# Substitutions in a minibinder against a VOC domain-containing protein

The starting design was a 66-residue minibinder with three strands and a helix, modelled against a VOC domain-containing protein from Actinomycetes. Its first and third strands paired with strands of the target, while its middle strand, helix and N-terminal loop covered the neighbouring surface. Every structure and outcome here comes from prediction, and binding was never measured.

Target sequence: MTIFSKTSDRPGAKMVIMSDEQFLSVTPYLRYPDGDAAVEWLIRVLGFGPARVSRDGDGHWYEGDIAVGSARIAIGGGLTRPRSGYLIIGVPDADAVYRRIRDAGVEVDEPQDKPYGPRTVSVTDPWGTTWDFWQGEADY

Starting design: MRRFPKVEKFSMIIYEDEEGQRKAQFIFQYEGGTIIHLIIPLEPDETDDEVLDMVREMLRFARRFQ

Predicted structure:
Amino acid sequence: MTIFSKTSDRPGAKMVIMSDEQFLSVTPYLRYPDGDAAVEWLIRVLGFGPARVSRDGDGHWYEGDIAVGSARIAIGGGLTRPRSGYLIIGVPDADAVYRRIRDAGVEVDEPQDKPYGPRTVSVTDPWGTTWDFWQGEADY
Amino acid sequence: MRRFPKVEKFSMIIYEDEEGQRKAQFIFQYEGGTIIHLIIPLEPDETDDEVLDMVREMLRFARRFQ
Repeated sequence: MTIFSKTSDRPGAKMVIMSDEQFLSVTPYLRYPDGDAAVEWLIRVLGFGPARVSRDGDGHWYEGDIAVGSARIAIGGGLTRPRSGYLIIGVPDADAVYRRIRDAGVEVDEPQDKPYGPRTVSVTDPWGTTWDFWQGEADY
Repeated sequence: MRRFPKVEKFSMIIYEDEEGQRKAQFIFQYEGGTIIHLIIPLEPDETDDEVLDMVREMLRFARRFQ
């Protein structure tokens, strides 16, 4: 595995670019206080899944992951310090995402056409992570 | 069967936003077209090395599920 560090065009920024052969195993990783509760909510409200869960010898959550379209996100349990995340996920139909969240009984604002290009819908999970679904890309 | 989908490109940017909040932004471009951005606000005293530890965890996690 080789990690390269490159200074980006943005002042004070540092960018890491890795080859696709070396990135086969890298995955987004989110930690939640209760992995079972997080997976249940993500499946029910956002329609993610299927999930895979590993447990320790006492049956407690050890680690898991969940499908998101053609991607997969790793889920850790046992987080004792709050840390909010913000995810942007490309989707083909933001209105369908909105309807699913609303139908799950979760408060969500209607999708918005953003001035920078995409139609988006955003929801914050019970643990402080915001999920921002984008139909389309930002204009520059 | 692959345990995790192939990531074609991974990028990480550590930056300070217009309000002075340091952030790490991770961009995952997958085979199949899905792109995920994960943006994490950093504590004022979190170093670049501690952010790189987040990347190492993302790599180690996938190894455990090989």

The binder's first strand made backbone hydrogen bonds with target Lys14 and Val16, and its third with Tyr86, Ile88 and Gly90. Binder Phe10, Phe28 and Met58 gathered around the target's Val26–Pro28 loop, and Glu46, Asp48 and Arg64 formed salt bridges. Each trial was compared with the parent, the best design up to that point.

## Trial 1: E46N and E57D

With E46N and E57D, the design underperformed the parent in silico. Binder Glu46, in a loop, had formed a salt bridge with target Arg83, whereas neutral Asn46 found no lasting partner. The backbone hydrogen bond from binder Pro41 to Arg83 also disappeared. On the helix, the shorter Asp57 still touched target Tyr29. A weaker hold on Arg83 is a plausible cause, though neither substitution was tested alone.

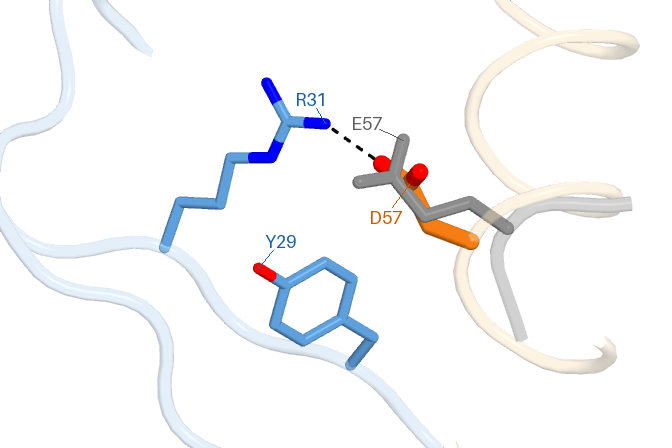
E57D beside target Tyr29 and Arg31, with the old side chain in gray, the new one in orange and target residues in blue. Here and below, any dashes link polar atoms that lie close in one sampled model; the discussion ignores those that don't recur across predictions.

## Trial 2: F10V and Y30F

Pairing F10V with Y30F gave a variant that underperformed badly in silico and could not be placed reliably on the target. In the first strand, binder Phe10 had filled a hydrophobic patch formed by target Met18, Phe23 and Val26, which valine may be too small to span. In the middle strand, Tyr30 had rested on target Ala71 and hydrogen-bonded to the backbone of Arg72, and phenylalanine lacks its hydroxyl. Either loss could have mattered.

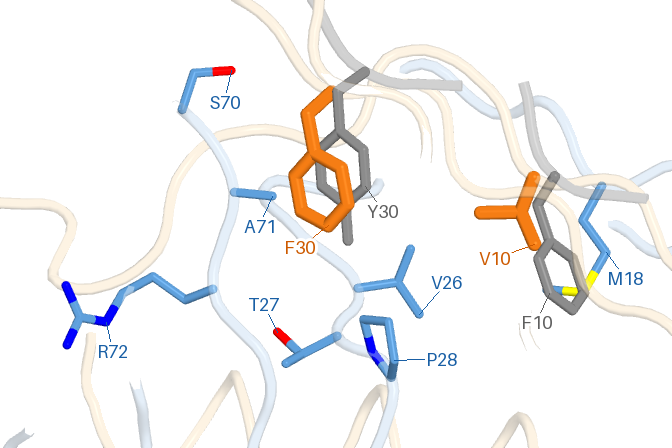
Y30F and F10V among target Met18, Val26, Pro28, Ala71 and Arg72.

## Trial 3: I36D

I36D underperformed by a wide margin in silico. Binder Ile36, in the third strand, had nestled against target Pro28 and Ile73, and the aspartate variant had no dependable binding mode. Burying a carboxylate among nonpolar groups is costly, and aspartate also suits strands poorly, so both interface and fold may have suffered.

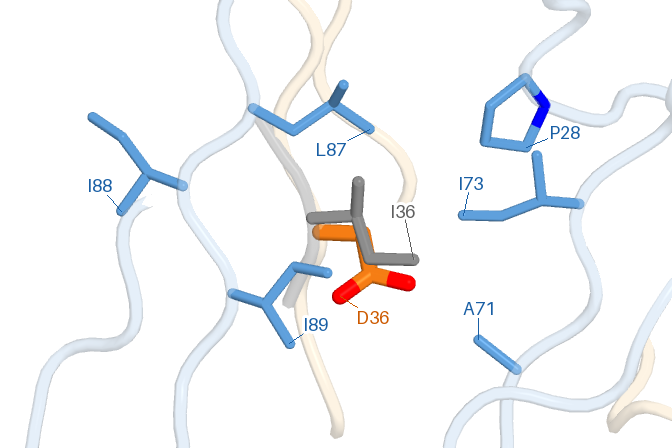
I36D near target Pro28, Ile73 and Ile89, with the variant laid onto the earlier design's pose.

## Trial 4: L38F and I40W

The combination of L38F and I40W also underperformed heavily in silico, leaving the binder's position uncertain. Further along the third strand, Leu38 had met target Leu30 and Leu87, and Ile40 had lain against Arg83. Both replacements were hydrophobic but bulkier, so crowding is a reasonable guess, although it cannot be assigned to either site.

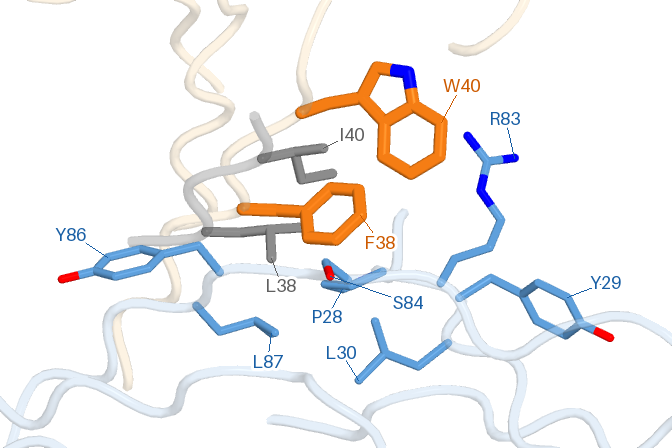
L38F and I40W with target Leu30, Arg83, Tyr86 and Leu87.

## Trial 5: Y30R

On its own, Y30R sharply underperformed the parent in silico. The model no longer settled on a convincing complex. Arginine can donate hydrogen bonds, but it put a flexible, charged chain where the binder's ring had covered target Ala71, close to the positive Arg72. This suggests that hydrogen-bonding ability alone cannot replace the tyrosine.

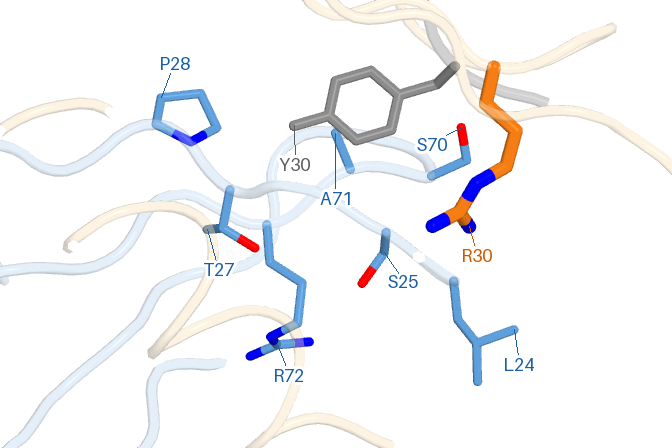
Y30R near target Pro28, Ser70, Ala71 and Arg72.

## Trial 6: F10V and H37E

When F10V came with H37E, the design again underperformed severely in silico, with no trustworthy placement. Binder His37, in the third strand, had paired its backbone with target Ile88 and leaned on that residue, so glutamate brought a charge beside a hydrophobic neighbour. The recurrence of F10V casts suspicion on the lost ring, without clearing H37E.

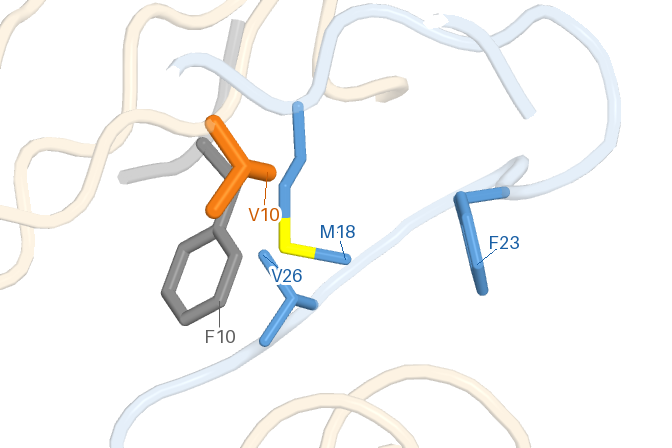
F10V beside target Met18, Phe23 and Val26.

## Trial 7: Y15Q

Y15Q performed about the same as the parent in silico and was not kept. Binder Tyr15, in the first strand, had lain against target Arg10. Gln15 only grazed Gly12 and Ala13, but binder Glu16 gained a backbone hydrogen bond with Gly12. The ring's contact was either dispensable or offset by the new pairing.

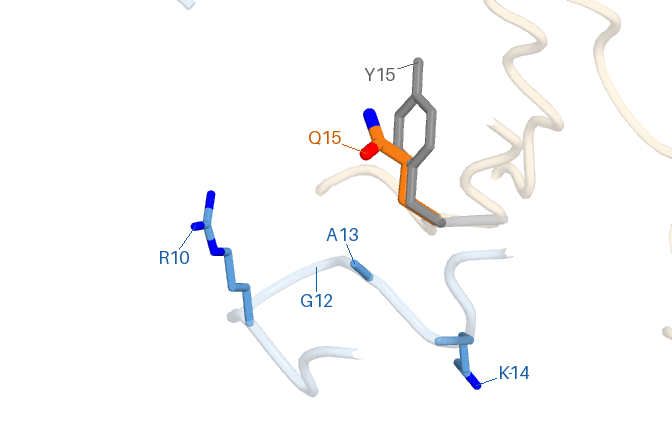
Y15Q with target Arg10, Gly12, Ala13 and Lys14.

## Trial 8: R2E and S11F

Together, R2E and S11F left performance essentially unchanged in silico. Near the binder's N-terminus, Arg2 had only brushed target Leu24, and Glu2 made no consistent contact. In the first strand, Ser11 had skimmed target Val16, and the much larger Phe11 merely skimmed Val16 and Ile17. Both sites looked peripheral. Elsewhere, binder Arg60 gained a salt bridge with target Glu63 while the third strand lost some contacts, and the parent stayed.

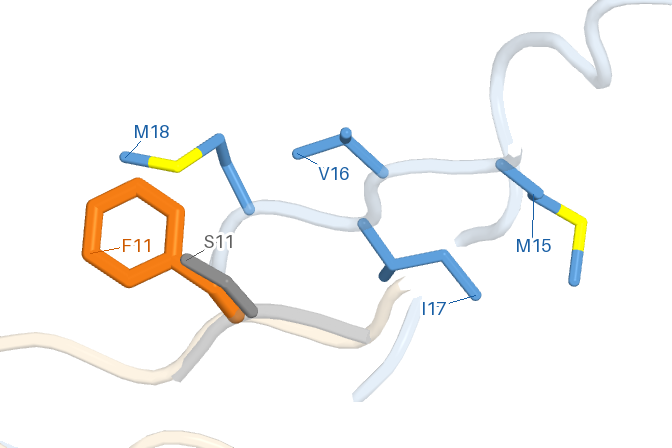
S11F alongside target Met15, Val16, Ile17 and Met18.

## Trial 9: F10M and L42M

The variant carrying F10M and L42M underperformed greatly in silico. Its place on the target was unresolved. Binder Leu42, in a loop, had made only glancing contact with target Arg83, so Phe10 is the likelier source of the loss. Methionine is hydrophobic, but it may not cover target Met18, Phe23 and Val26 as a rigid, flat ring does.

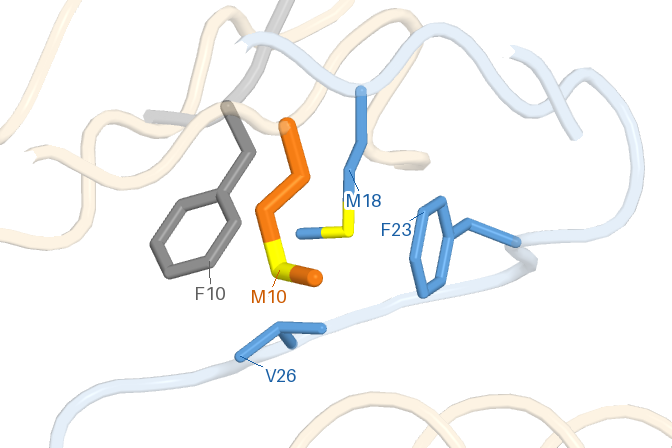
F10M against target Met18, Phe23 and Val26.

## Trial 10: E8S and L42E

E8S with L42E underperformed markedly in silico. In the first strand, binder Glu8 had lightly touched target Phe23, and Ser8 was just as tentative with Asp20. Glu42 lost leucine's slight contact with target Arg83 and formed no salt bridge despite its charge. Binder Pro41 lost its hydrogen bond to Arg83, as in trial 1, while new hydrogen bonds appeared elsewhere. These modest shifts do not explain so large a drop.

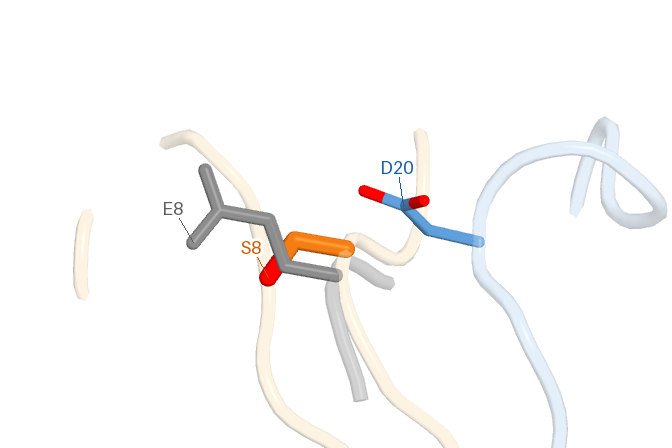
E8S near target Asp20.

## Trial 11: I14E

In silico, I14E was roughly level with the parent, which was retained. Binder residue 14 paired with target Lys14 through its backbone, and glutamate preserved that bond without forming a salt bridge to the lysine. The side chain probably matters little here because the main chain makes the contact.

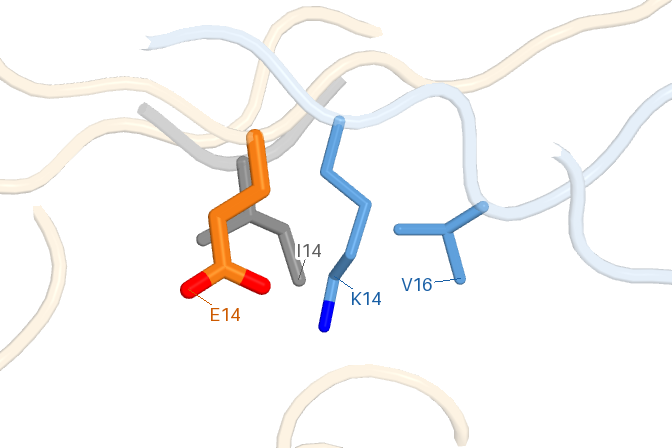
I14E with target Lys14 and Val16.

## Trial 12: H37N and F65K

With H37N and F65K, the design outperformed the parent by a wide margin in silico and replaced it. The small, neutral Asn37 kept both the backbone pairing and the close contact with target Ile88. Near the end of the binder's helix, Phe65 had lain against target Glu63, while Lys65 had no regular partner. Binder Leu59 also traded target Met1 for Phe23.

Lysine may suit that acidic neighbourhood better than a hydrophobic ring, but it formed no steady salt bridge. The contacts leave the size of the gain unexplained, and the credit belongs to the pair.

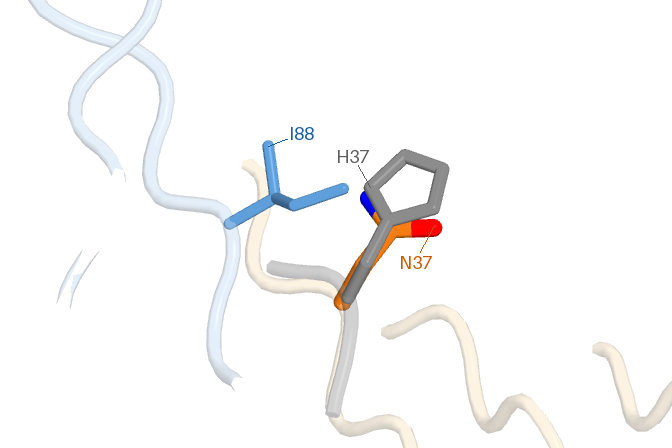
H37N beside target Ile88.

## Trial 13: F28G and E31G

Introducing F28G and E31G made the design underperform its new parent drastically in silico. Binder Phe28, in the middle strand, had spanned target Val26, Thr27 and Pro28, and glycine lost that contact. In the following loop, Gly31 kept the backbone hydrogen bond to target Ser70. The binder's Phe26 took up contact with target Val26 and Pro28, while its Met12 lost the pairing with Val16. Removing the ring probably reorganised the interface, and the glycines may have loosened the fold as well.

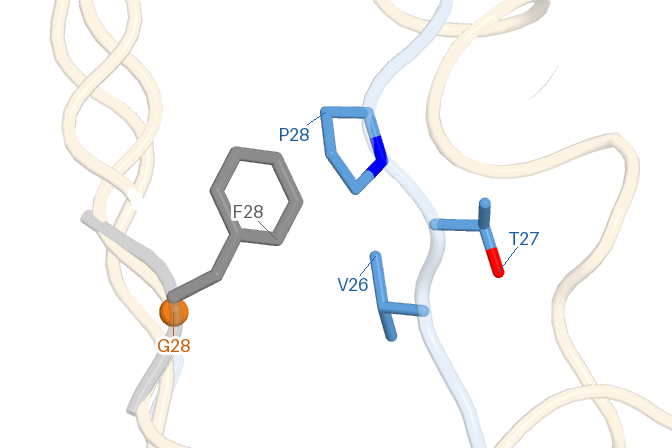
F28G facing target Val26, Thr27 and Pro28.

## Trial 14: P5V

P5V alone underperformed steeply in silico. Binder Pro5, in the N-terminal loop, had sat against target Ser70, Ala71 and Arg72, but valine made only faint contact with Ser70. Its neighbours slipped too, with Phe4 leaving target Thr27 and Asp65, and Lys6 leaving Leu24. Proline's rigid backbone probably held the whole loop in a shape that fitted.

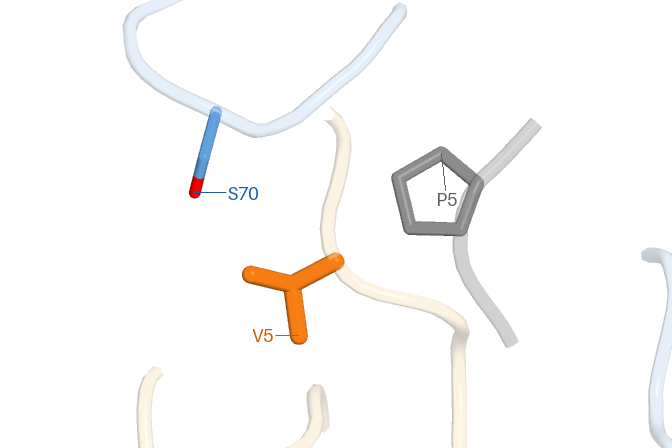
P5V near target Ser70, with the old binder laid onto the new pose.

## Trial 15: T34I

T34I outperformed the parent in silico and was carried forward. Binder Thr34, in the third strand, had hydrogen-bonded with target Ser70 and touched Ala71. Isoleucine gave up those bonds and stayed against Ala71, while binder Ile36 shifted from target Pro28 to Ile89. Both threonine and isoleucine have branched side chains that suit strands, so the gain may reflect a nonpolar surface being worth more here than hydrogen bonds that water could also supply.

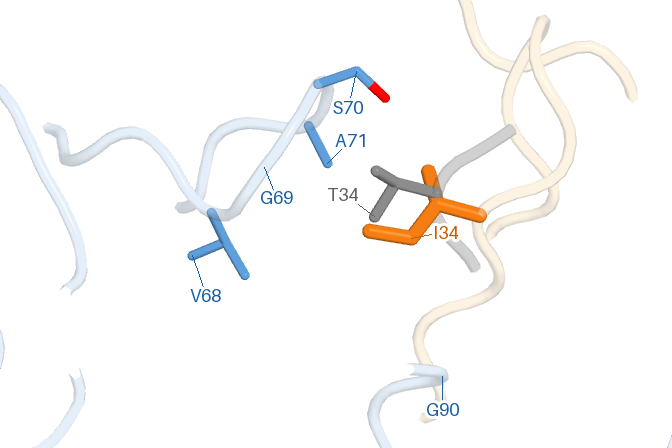
T34I among target Val68, Ser70, Ala71 and Gly90.

## Trial 16: L38W and F61Y

Against that parent, L38W plus F61Y underperformed in silico. Binder Leu38 had touched target Leu87, and tryptophan also reached Pro28, Tyr29 and Leu30. On the helix, Phe61 had rested on target Tyr29 and Ala74, and tyrosine added contact with Glu63 and hydrogen bonds to Gly64 and Asp65. Meanwhile, binder Arg3 and Lys6 lost touch with target Arg52 and Leu24. The larger side chains may have nudged the binder out of its best fit.

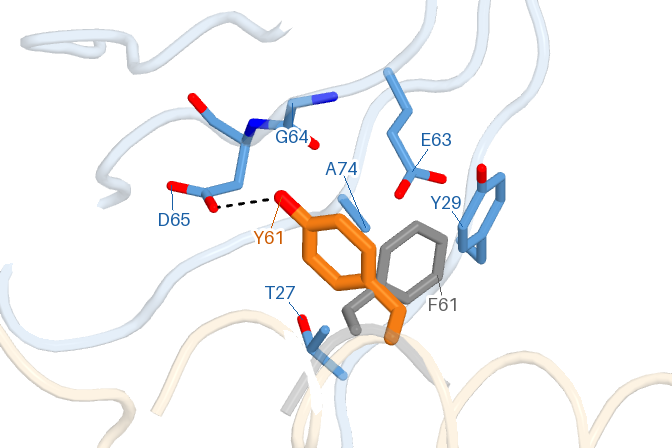
F61Y, from the double substitution, with target Tyr29, Glu63, Gly64, Asp65 and Ala74.

## Trial 17: F61Y

Tested by itself, F61Y still underperformed in silico. Binder Tyr61 again hydrogen-bonded to target Gly64 and Asp65, but this time it left Tyr29, and binder Met58 lost a backbone hydrogen bond with target Thr27. In both trials the new bonds may have failed to repay the cost of accommodating a hydroxyl. F61Y could therefore account for the previous decline, leaving the effect of L38W unknown.

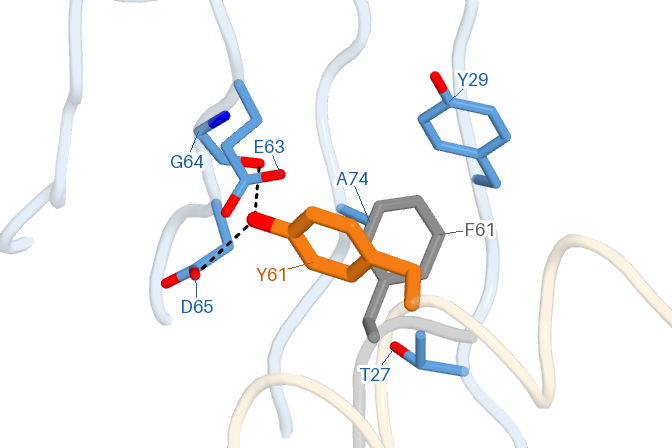
F61Y alone, with target Thr27, Tyr29, Gly64, Asp65 and Ala74.

## The resulting design

The best design came from trial 15 and carried T34I, H37N and F65K. It far outperformed the starting design in silico, and its interface was predicted with confidence.

Final design: MRRFPKVEKFSMIIYEDEEGQRKAQFIFQYEGGIIINLIIPLEPDETDDEVLDMVREMLRFARRKQ

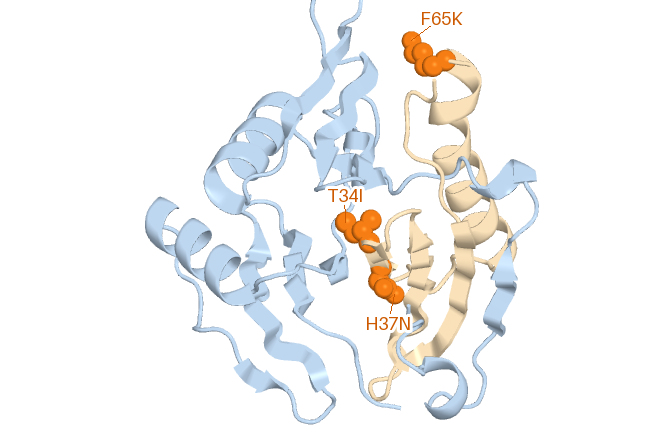
The whole final complex, with the target in pale blue, the binder in pale orange and side chains that differ from the start as orange spheres.

## What this target wants from a binder

The predictions favor backbone pairing with target Lys14–Met18 and Tyr86–Gly90, supported by well-fitted nonpolar side chains. On the binder, that means isoleucine at 34 against target Ala71, isoleucine at 36 against Ile73 and Ile89, tyrosine at 30, and proline at 5 to shape the N-terminal loop. Phenylalanine is favored at 61, and probably at 10 and 28 around target Val26, although those two were only changed alongside other residues.

Among polar residues, the predictions favor Asn37 and Lys65 as a pair and, more tentatively, Glu46 opposite target Arg83. Binder positions 14 and 15, and apparently 2 and 11, leave room for variation. The changes to avoid are charged residues like those tried at 30 and 36, loss of the aromatic rings at 10 and 28, a hydroxyl on the ring at 61, and enlarging 38 and 40 together. Extra contacts and hydrogen bonds did not by themselves improve predicted binding.